Researcher: The target is uL23, a protein of the bacterial large ribosomal subunit. The site takes in its N-terminal region and neighbouring helices.

Target: MRPVHEIIHRAVVTEKSVMERAHSRYAFEVASDASKPVIRQAVEDFFKVNVVSVRTIKVPEKKRRFGRYPGKKPVWKKAIVTLKEGQKIEMLEAE

Starting nanobody: EVQLVESGGGVVQPGGSLRLSCAASGFTYRLYWSYWYRQAAGIERELIASITNGRNTFYVDSVKGRFTISRDNSENTMYLQMNSLRAEDTGLYYCARRPFPIGPDGRREEYWGQGTLVTVSS

Folding the sequences together gives this model.
């Protein structure tokens, strides 16, 4: 089995993602080849929570503009996990 | 003042056992991955085991069933129990910690010890 750090790369922190945490939804950047069952297991193992559902989204690379230097973030995979009601990942919410 | 200090290396015969320790100090992060790597002479450093905050473990096939990674959260110490040692286990053993990245600027420094030498010789 792959180590968890190869599956879950980072927590996504945007205004939308932080607001979704009130509804027990958490966003992560994940390996592009990670399936929903693999992501669920990795999140449950890493954070000691129960995951009810996983949604995945391929986030497109940043748009190209004429005259811009070609440095860009490549396509990456975002996972939105919904936890069992009443569960939270407090380490991500509290600093 | 962040430090990782390995200890417990030494010389053992094939089939023997060693227990490595990695003491961490100065860490304020609660979410991180903890690792053991090894480096044999002339070879790239390779990951051999890891453990998460939730105590879930990973092992590469070459050590699975022989090595056990563990940790003591309250004392910031990680261990590697090495049993049934073989000559190919000889190398410099490093512990490492990597904070779990939070947000777009979450590329954080990786922390490494200086290594402890394990020699398995007949």
């Amino acid at each position: 089995m792959r180590p968890v750090h190869e599956i879950i790369h980072r927590a996504v922190v945007t205004e939308k993602s932080v607001m979704e945490r009130a509804h027990s939804r958490y966003a992560f950047e994940v390996a592009s080849d990670a399936s929903k069952p693999v992501i669920r297991q990795a999140v449950e193992d890493f954070f000691k929570v129960n995951v009810v559902s996983v949604r995945t989204i391929k986030v497109p690379e940043k748009k190209r503009r004429f005259g811009r230097y070609p440095g860009k973030k490549p396509v990456w995979k975002k996972a939105i996990v919904t936890l069992k009601e009443g569960q939270k990942i407090e380490m991500l919410e509290a600093e | 003042e962040v430090q990782l200090v390995e200890s417990g290396g030494g010389v053992v015969q094939p089939g023997g056992s060693l227990r490595l320790s990695c003491a961490a100090s100065g860490f304020t992060y609660r979410l991180y991955w903890s690792y053991w790597y090894r480096q044999a002479a002339g070879i790239e450093r390779e990951l051999i085991a890891s453990i998460t905050n939730g105590r879930n473990t990973f092992y590469v096939d070459s050590v699975k069933g022989r090595f056990t990674i563990s940790r003591d959260n309250s004392e910031n110490t990680m261990y590697l129990q090495m049993n049934s040692l073989r000559a190919e286990d000889t190398g410099l053993y490093y512990c490492a910690r990597r904070p779990f990245p939070i947000g777009p600027d979450g590329r954080r420094e990786e922390y490494w010890g200086q290594g402890t030498l394990v020699t398995v010789s007949s």

How should I read the comparisons?

Modeller: Structures and binding effects alike are predictions, so experiments might disagree. Each variant is compared with the template, the best design so far. Changes are always in the binder, and numbering is sequential, not an antibody scheme.

Researcher: In CDR3, F100 nestles among target I8, R10, A11, F28, F46, F47 and L92, while P104 grazes target R10 and V13. Is F100→E/P104→G likely to gain or lose affinity?

Modeller: Likely to lose it, and no reliable pose emerges. A charge in that largely hydrophobic pocket is probably costly, though glycine may also loosen the loop.

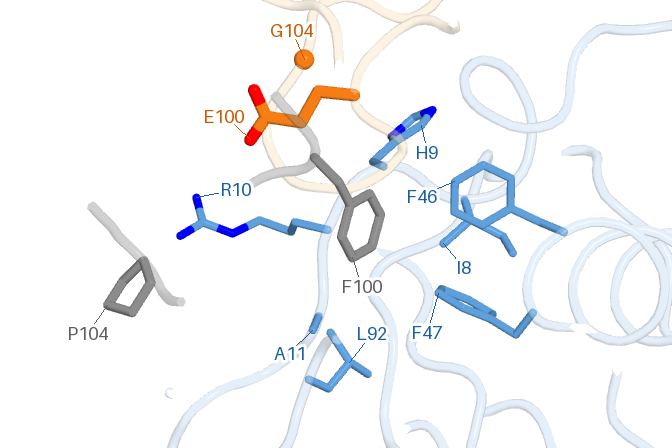
F100→E/P104→G near target I8, R10, F46, F47 and L92, with old side chains gray, new ones orange and target residues blue. Each close-up shows one of several predicted models, with close polar atoms joined by dashes; some don't hold up in repeat predictions, and the text doesn't count them.

Researcher: Y35 in CDR1 packs against and hydrogen-bonds to target H5; R107 has no steady contact. What happens with Y35→S/R107→Q?

Modeller: Predicted affinity falls, and the binder's placement is uncertain. Serine may be too short to reach the histidine, but its effect isn't isolated.

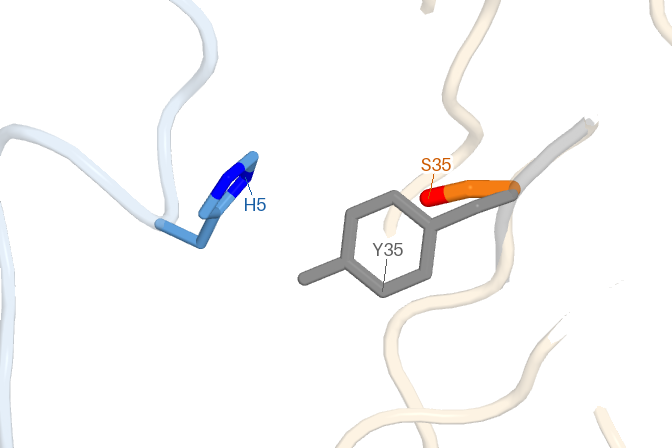
Y35→S beside target H5, laid onto the template's pose.

Researcher: W33 in CDR1 touches target H5 and F46, and the G103 backbone hydrogen-bonds to target R10 and A11. Might W33→Q/G103→F bind more poorly?

Modeller: Yes, poorer binding is expected, with no dependable pose. Glutamine gives up an aromatic face, and phenylalanine could disturb the backbone bonds.

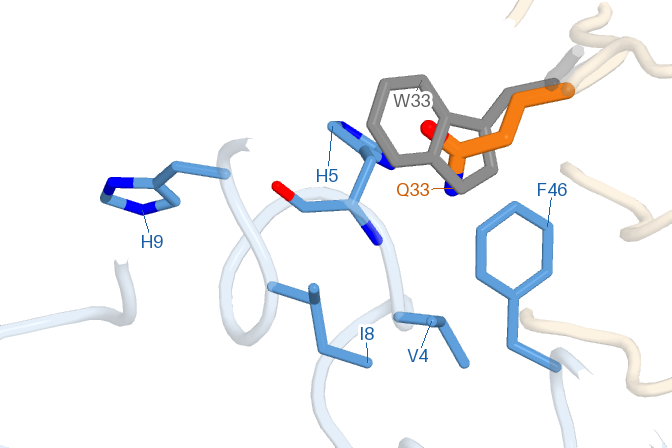
W33→Q near target H5 and F46, laid onto the template's pose.

Researcher: In CDR2, N56 hydrogen-bonds to target D45, and F58 lies against target M1, R2 and P3. Would N56→Y/F58→L gain or lose affinity?

Modeller: It would probably lose. The new contacts are unclear, but tyrosine may crowd the aspartate, and leucine may cover the target's N-terminus less well.

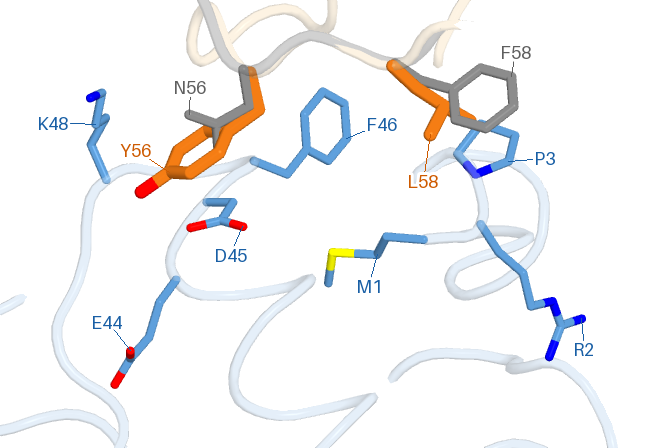
N56→Y/F58→L near target M1, R2, P3 and D45, laid onto the template's pose.

Researcher: R98 brushes target H5. P101 rests on target R10 and shares a backbone hydrogen bond with target A11. What does R98→L/P101→A do?

Modeller: Computed affinity drops, and no pose is convincing. Either change might alter how CDR3 is held against the target strand.

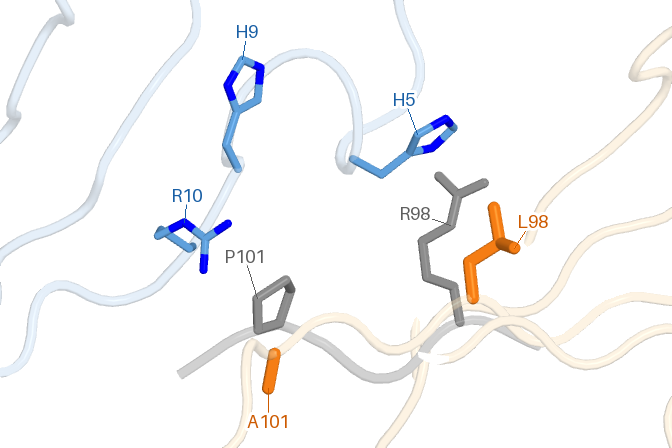
R98→L/P101→A near target H5, H9 and R10, laid onto the template's pose.

Researcher: F58 covers the target's N-terminus, and I102 in CDR3 meets target L92. Should we expect weaker binding from F58→R/I102→V?

Modeller: Yes, it should bind more weakly, and its position is unresolved. Arginine could be repelled by target R2, while valine has less reach toward the leucine.

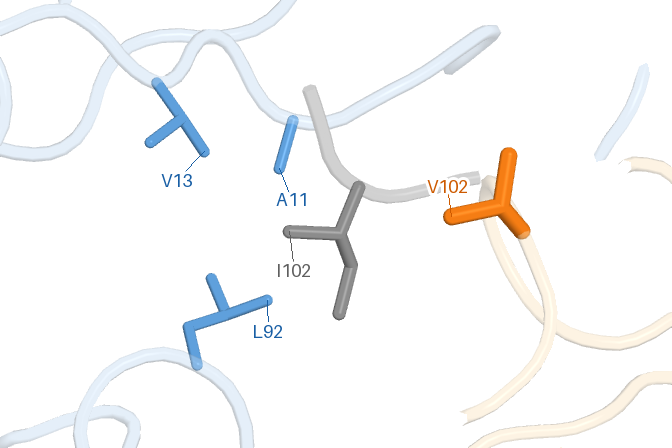
I102→V near target A11, V13 and L92, laid onto the template's pose.

Researcher: L31 in CDR1 sits against target F47, M91 and L92, while P104 makes only glancing contact. How do you assess L31→Y/P104→T?

Modeller: It is likely to lose affinity. Without a trustworthy pose, I can only suggest that tyrosine is too bulky for that patch, or that threonine relaxes CDR3.

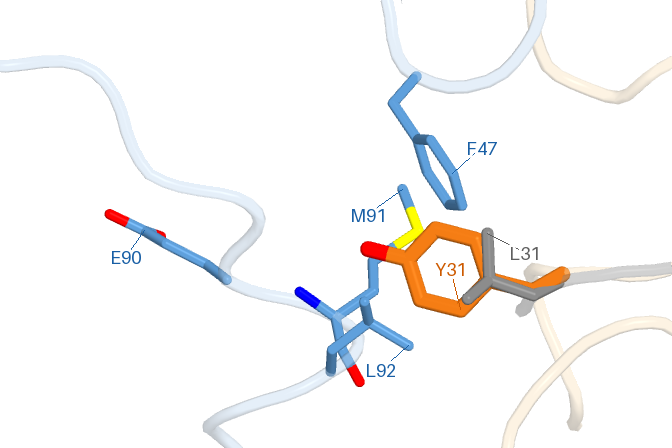
L31→Y near target F47, M91 and L92, laid onto the template's pose.

Researcher: W33 contacts target H5 and F46, and P101 contacts target R10 and A11. What happens to affinity with W33→F/P101→I?

Modeller: Predicted affinity rises, and this becomes the template. F33 keeps the tryptophan's partners, while the pose shifts and I101 moves to target V13 and E95. Binder R30 gains a salt bridge to target E95, and binder S50 a hydrogen bond to target H5, though L31, N56 and F100 lose some packing. The smaller ring may fit more easily, but neither change can be credited alone.

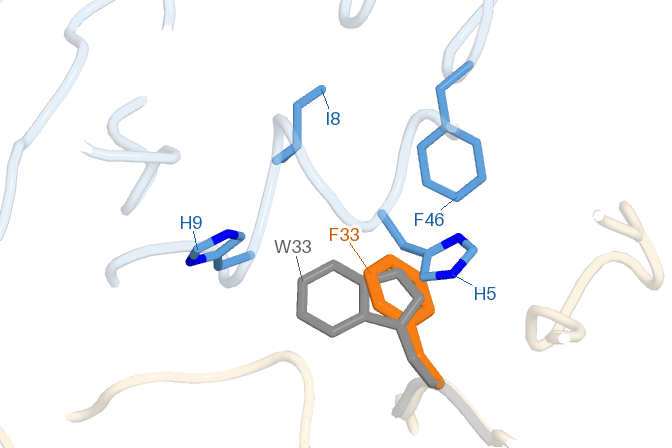
W33→F near target H5, I8 and F46, with the old binder laid onto the new pose.

Researcher: F33 now lies against target H5 and F46, and D105 in CDR3 has no regular partner. Might F33→L/D105→T bind more poorly?

Modeller: Yes, much poorer binding is expected, with no settled pose. Losing the flat ring seems the likelier cause, since that is the residue in contact.

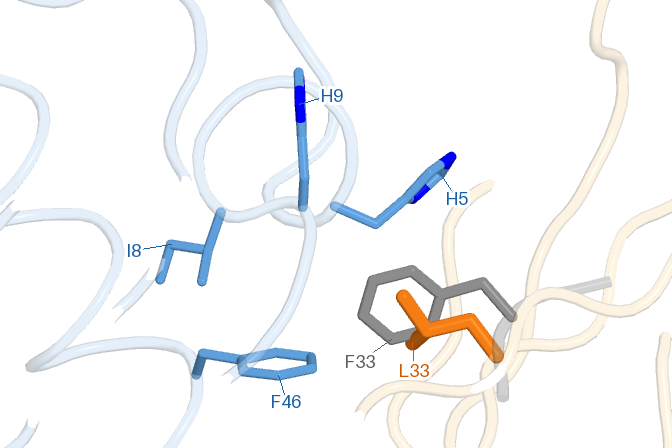
F33→L near target H5, I8, H9 and F46.

Researcher: E109 in CDR3 has a backbone hydrogen bond with target R10. Is E109→G likely to gain or lose affinity?

Modeller: Likely to lose it. G109 only skims that arginine, which bonds to binder R108 instead. Binder I102 loses a backbone bond to target V13, and R108 leaves target W76. Glycine's flexibility may unsettle the loop, and removing a negative charge near arginine could also hurt.

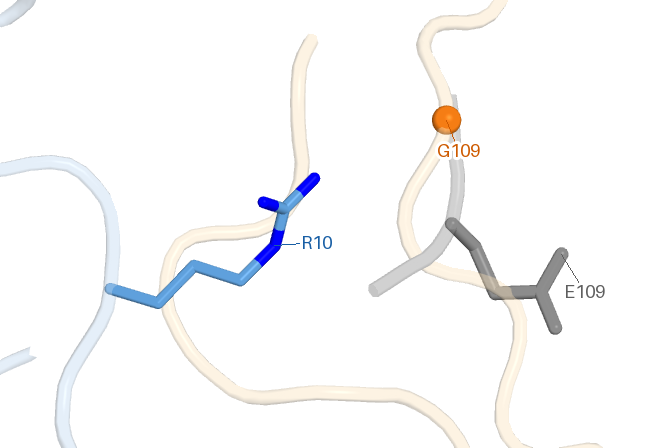
E109→G beside target R10.

Researcher: What happens with F33→S alone, replacing the ring that meets target H5 and F46?

Modeller: Modelled affinity falls sharply, and the binder has no clear placement. This isolates the position: a small polar side chain presumably cannot replace the ring's packing.

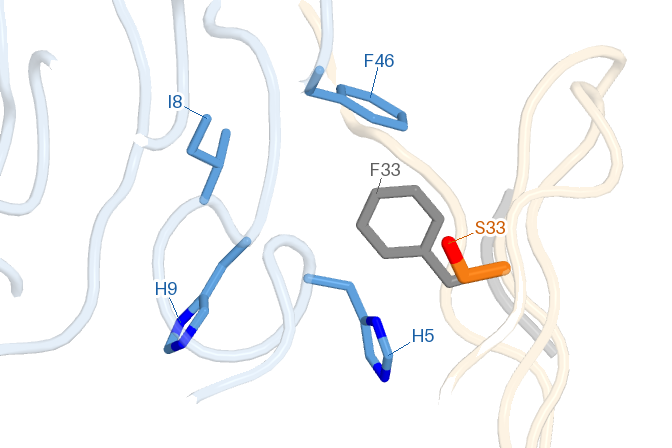
F33→S near target H5 and F46, laid onto the template's pose.

Researcher: I101 touches target V13 and E95, and G103 now just grazes target V13 and T14. Would I101→L/G103→Y weaken binding?

Modeller: Yes, that is the prediction. Both new residues contact target V13, but L101 misses target E95, and binder I102 loses target W76. Different branching or added bulk may displace the loop.

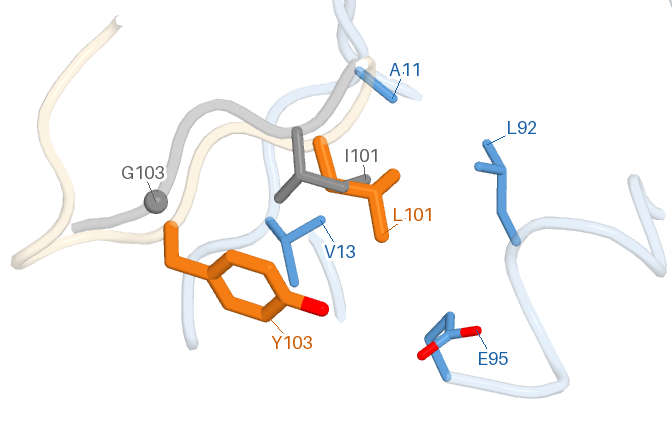
I101→L/G103→Y near target A11, V13, L92 and E95.

Researcher: T52 in CDR2 leans on target F46, and P104 lightly touches target V13 and T14. Does T52→S/P104→V gain or lose affinity?

Modeller: A loss is expected. S52 still meets the phenylalanine, V104 has no steady contact, and binder S50 stops packing against target H5. These small differences don't clearly explain the result.

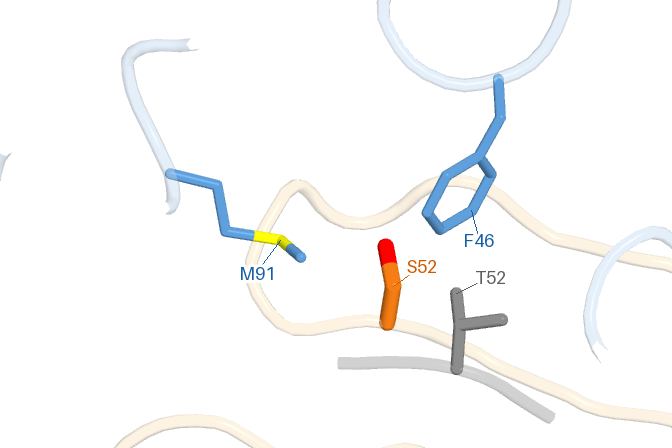
T52→S near target F46 and M91.

Researcher: Y35 rests on target H5, while F100 fills its hydrophobic pocket and now shares a backbone bond with target A11. What follows from Y35→G/F100→Y?

Modeller: Predicted affinity falls steeply, with no credible pose. Glycine removes the side chain facing the histidine, and tyrosine may bury an unpaired hydroxyl. Either could be responsible.

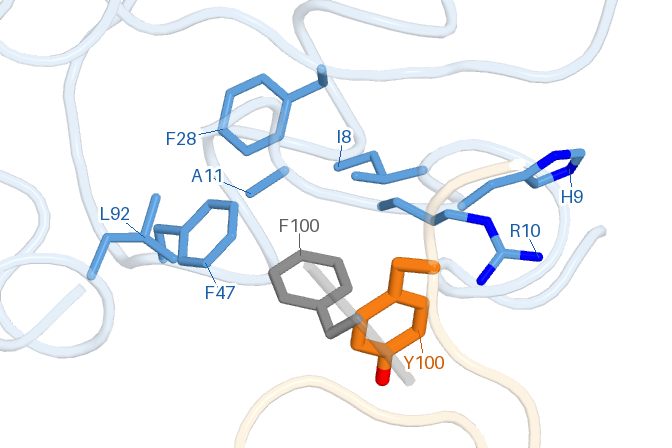
F100→Y among target I8, A11, F28, F47 and L92, laid onto the template's pose.

Researcher: Might F100→W/D105→E bind more poorly? F100's neighbours include target I8, F28, F47 and L92, whereas D105 makes no lasting contact.

Modeller: Yes, far poorer binding is expected, and the new contacts can't be assigned. The change at 105 is conservative, so I suspect tryptophan is too large for the pocket.

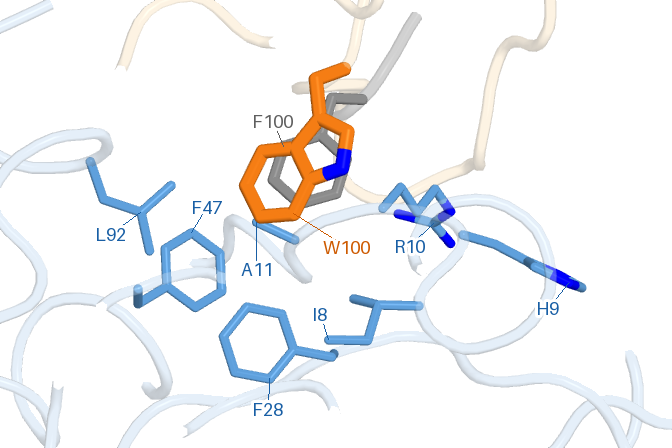
F100→W among target I8, A11, F28, F47 and L92.

Researcher: N53 in CDR2 has no steady contact in this template, and I101 lies on target V13 and E95. Is N53→S/I101→P likely to gain or lose affinity?

Modeller: Likely to gain a great deal, and it becomes the template. The pose shifts, and the restored proline regains its packing on target R10 and backbone bond to target A11. S53 only brushes target F46. Binder L31 picks up target F46 and F47, R30 trades its salt bridge for contact with target M91, and S50 leaves target H5. Proline may shape CDR3 to suit the strand, although serine could contribute, and the earlier variant that removed proline also improved on its template.

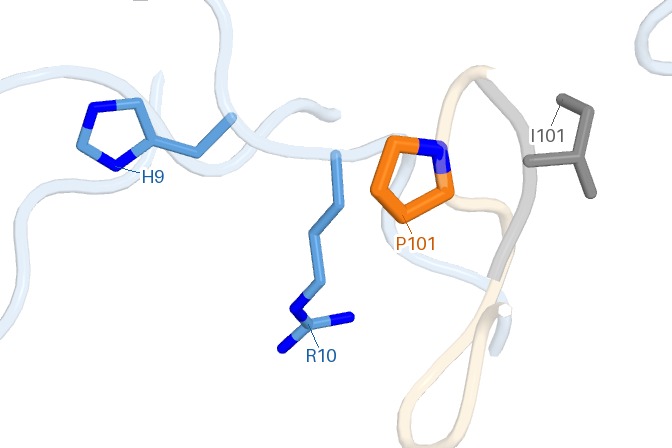
I101→P near target H9 and R10, with the old binder laid onto the new pose.

Researcher: N56 in CDR2 now sits against target V4 and D45. What happens to affinity with N56→A?

Modeller: Computed affinity rises, and the change is kept. A56 retains contact with target D45. The asparagine makes no hydrogen bond to the target in that template, so alanine may avoid the cost of partly burying an unpaired amide.

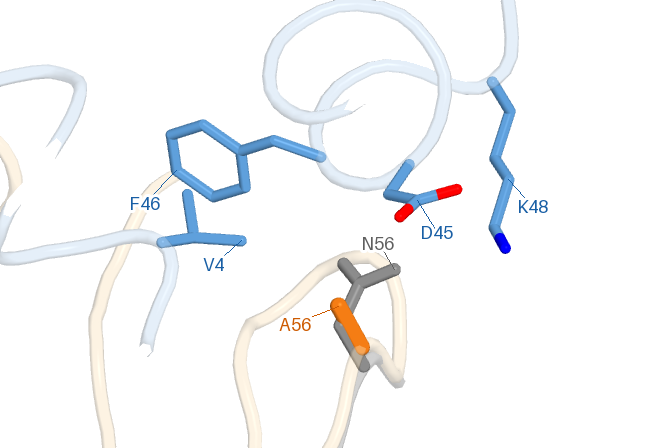
N56→A near target V4, D45, F46 and K48.

Researcher: Which design is best overall?

Modeller: The one carrying W33→F/N53→S/N56→A, with its original proline back at 101. It has a confidently modelled interface and is predicted to bind far better than the start.

Final nanobody: EVQLVESGGGVVQPGGSLRLSCAASGFTYRLYFSYWYRQAAGIERELIASITSGRATFYVDSVKGRFTISRDNSENTMYLQMNSLRAEDTGLYYCARRPFPIGPDGRREEYWGQGTLVTVSS

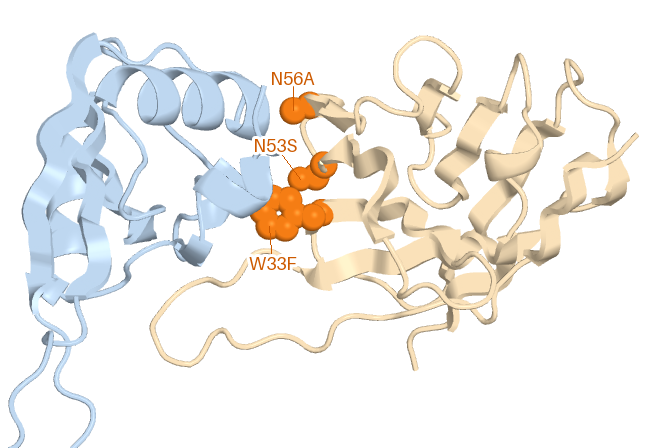
The final complex, with the target pale blue, the binder pale orange and side chains that differ from the start as orange spheres.

Researcher: What does this target want from a binder?

Modeller: The predictions favor phenylalanine at binder position 100, in the pocket lined by target I8, F28, F46, F47 and L92. Beside it, P101 and G103 make backbone bonds to target A11, while L31 and I102 supply aliphatic packing against target L92. They also favor aromatic rings along the target's N-terminal region: F33 against target V4, H5 and F46, Y35 on target H5, and F58 over target M1 to P3. In CDR2, the preferred design keeps T52 against target V4 and F46, with small side chains at 53 and 56.

The predictions argue against serine or leucine at 33, glycine at 109, charged or larger residues at 100, small ones at 35 and bulky ones at 103. Most of that evidence comes from paired changes; only F33→S, E109→G and N56→A stand alone.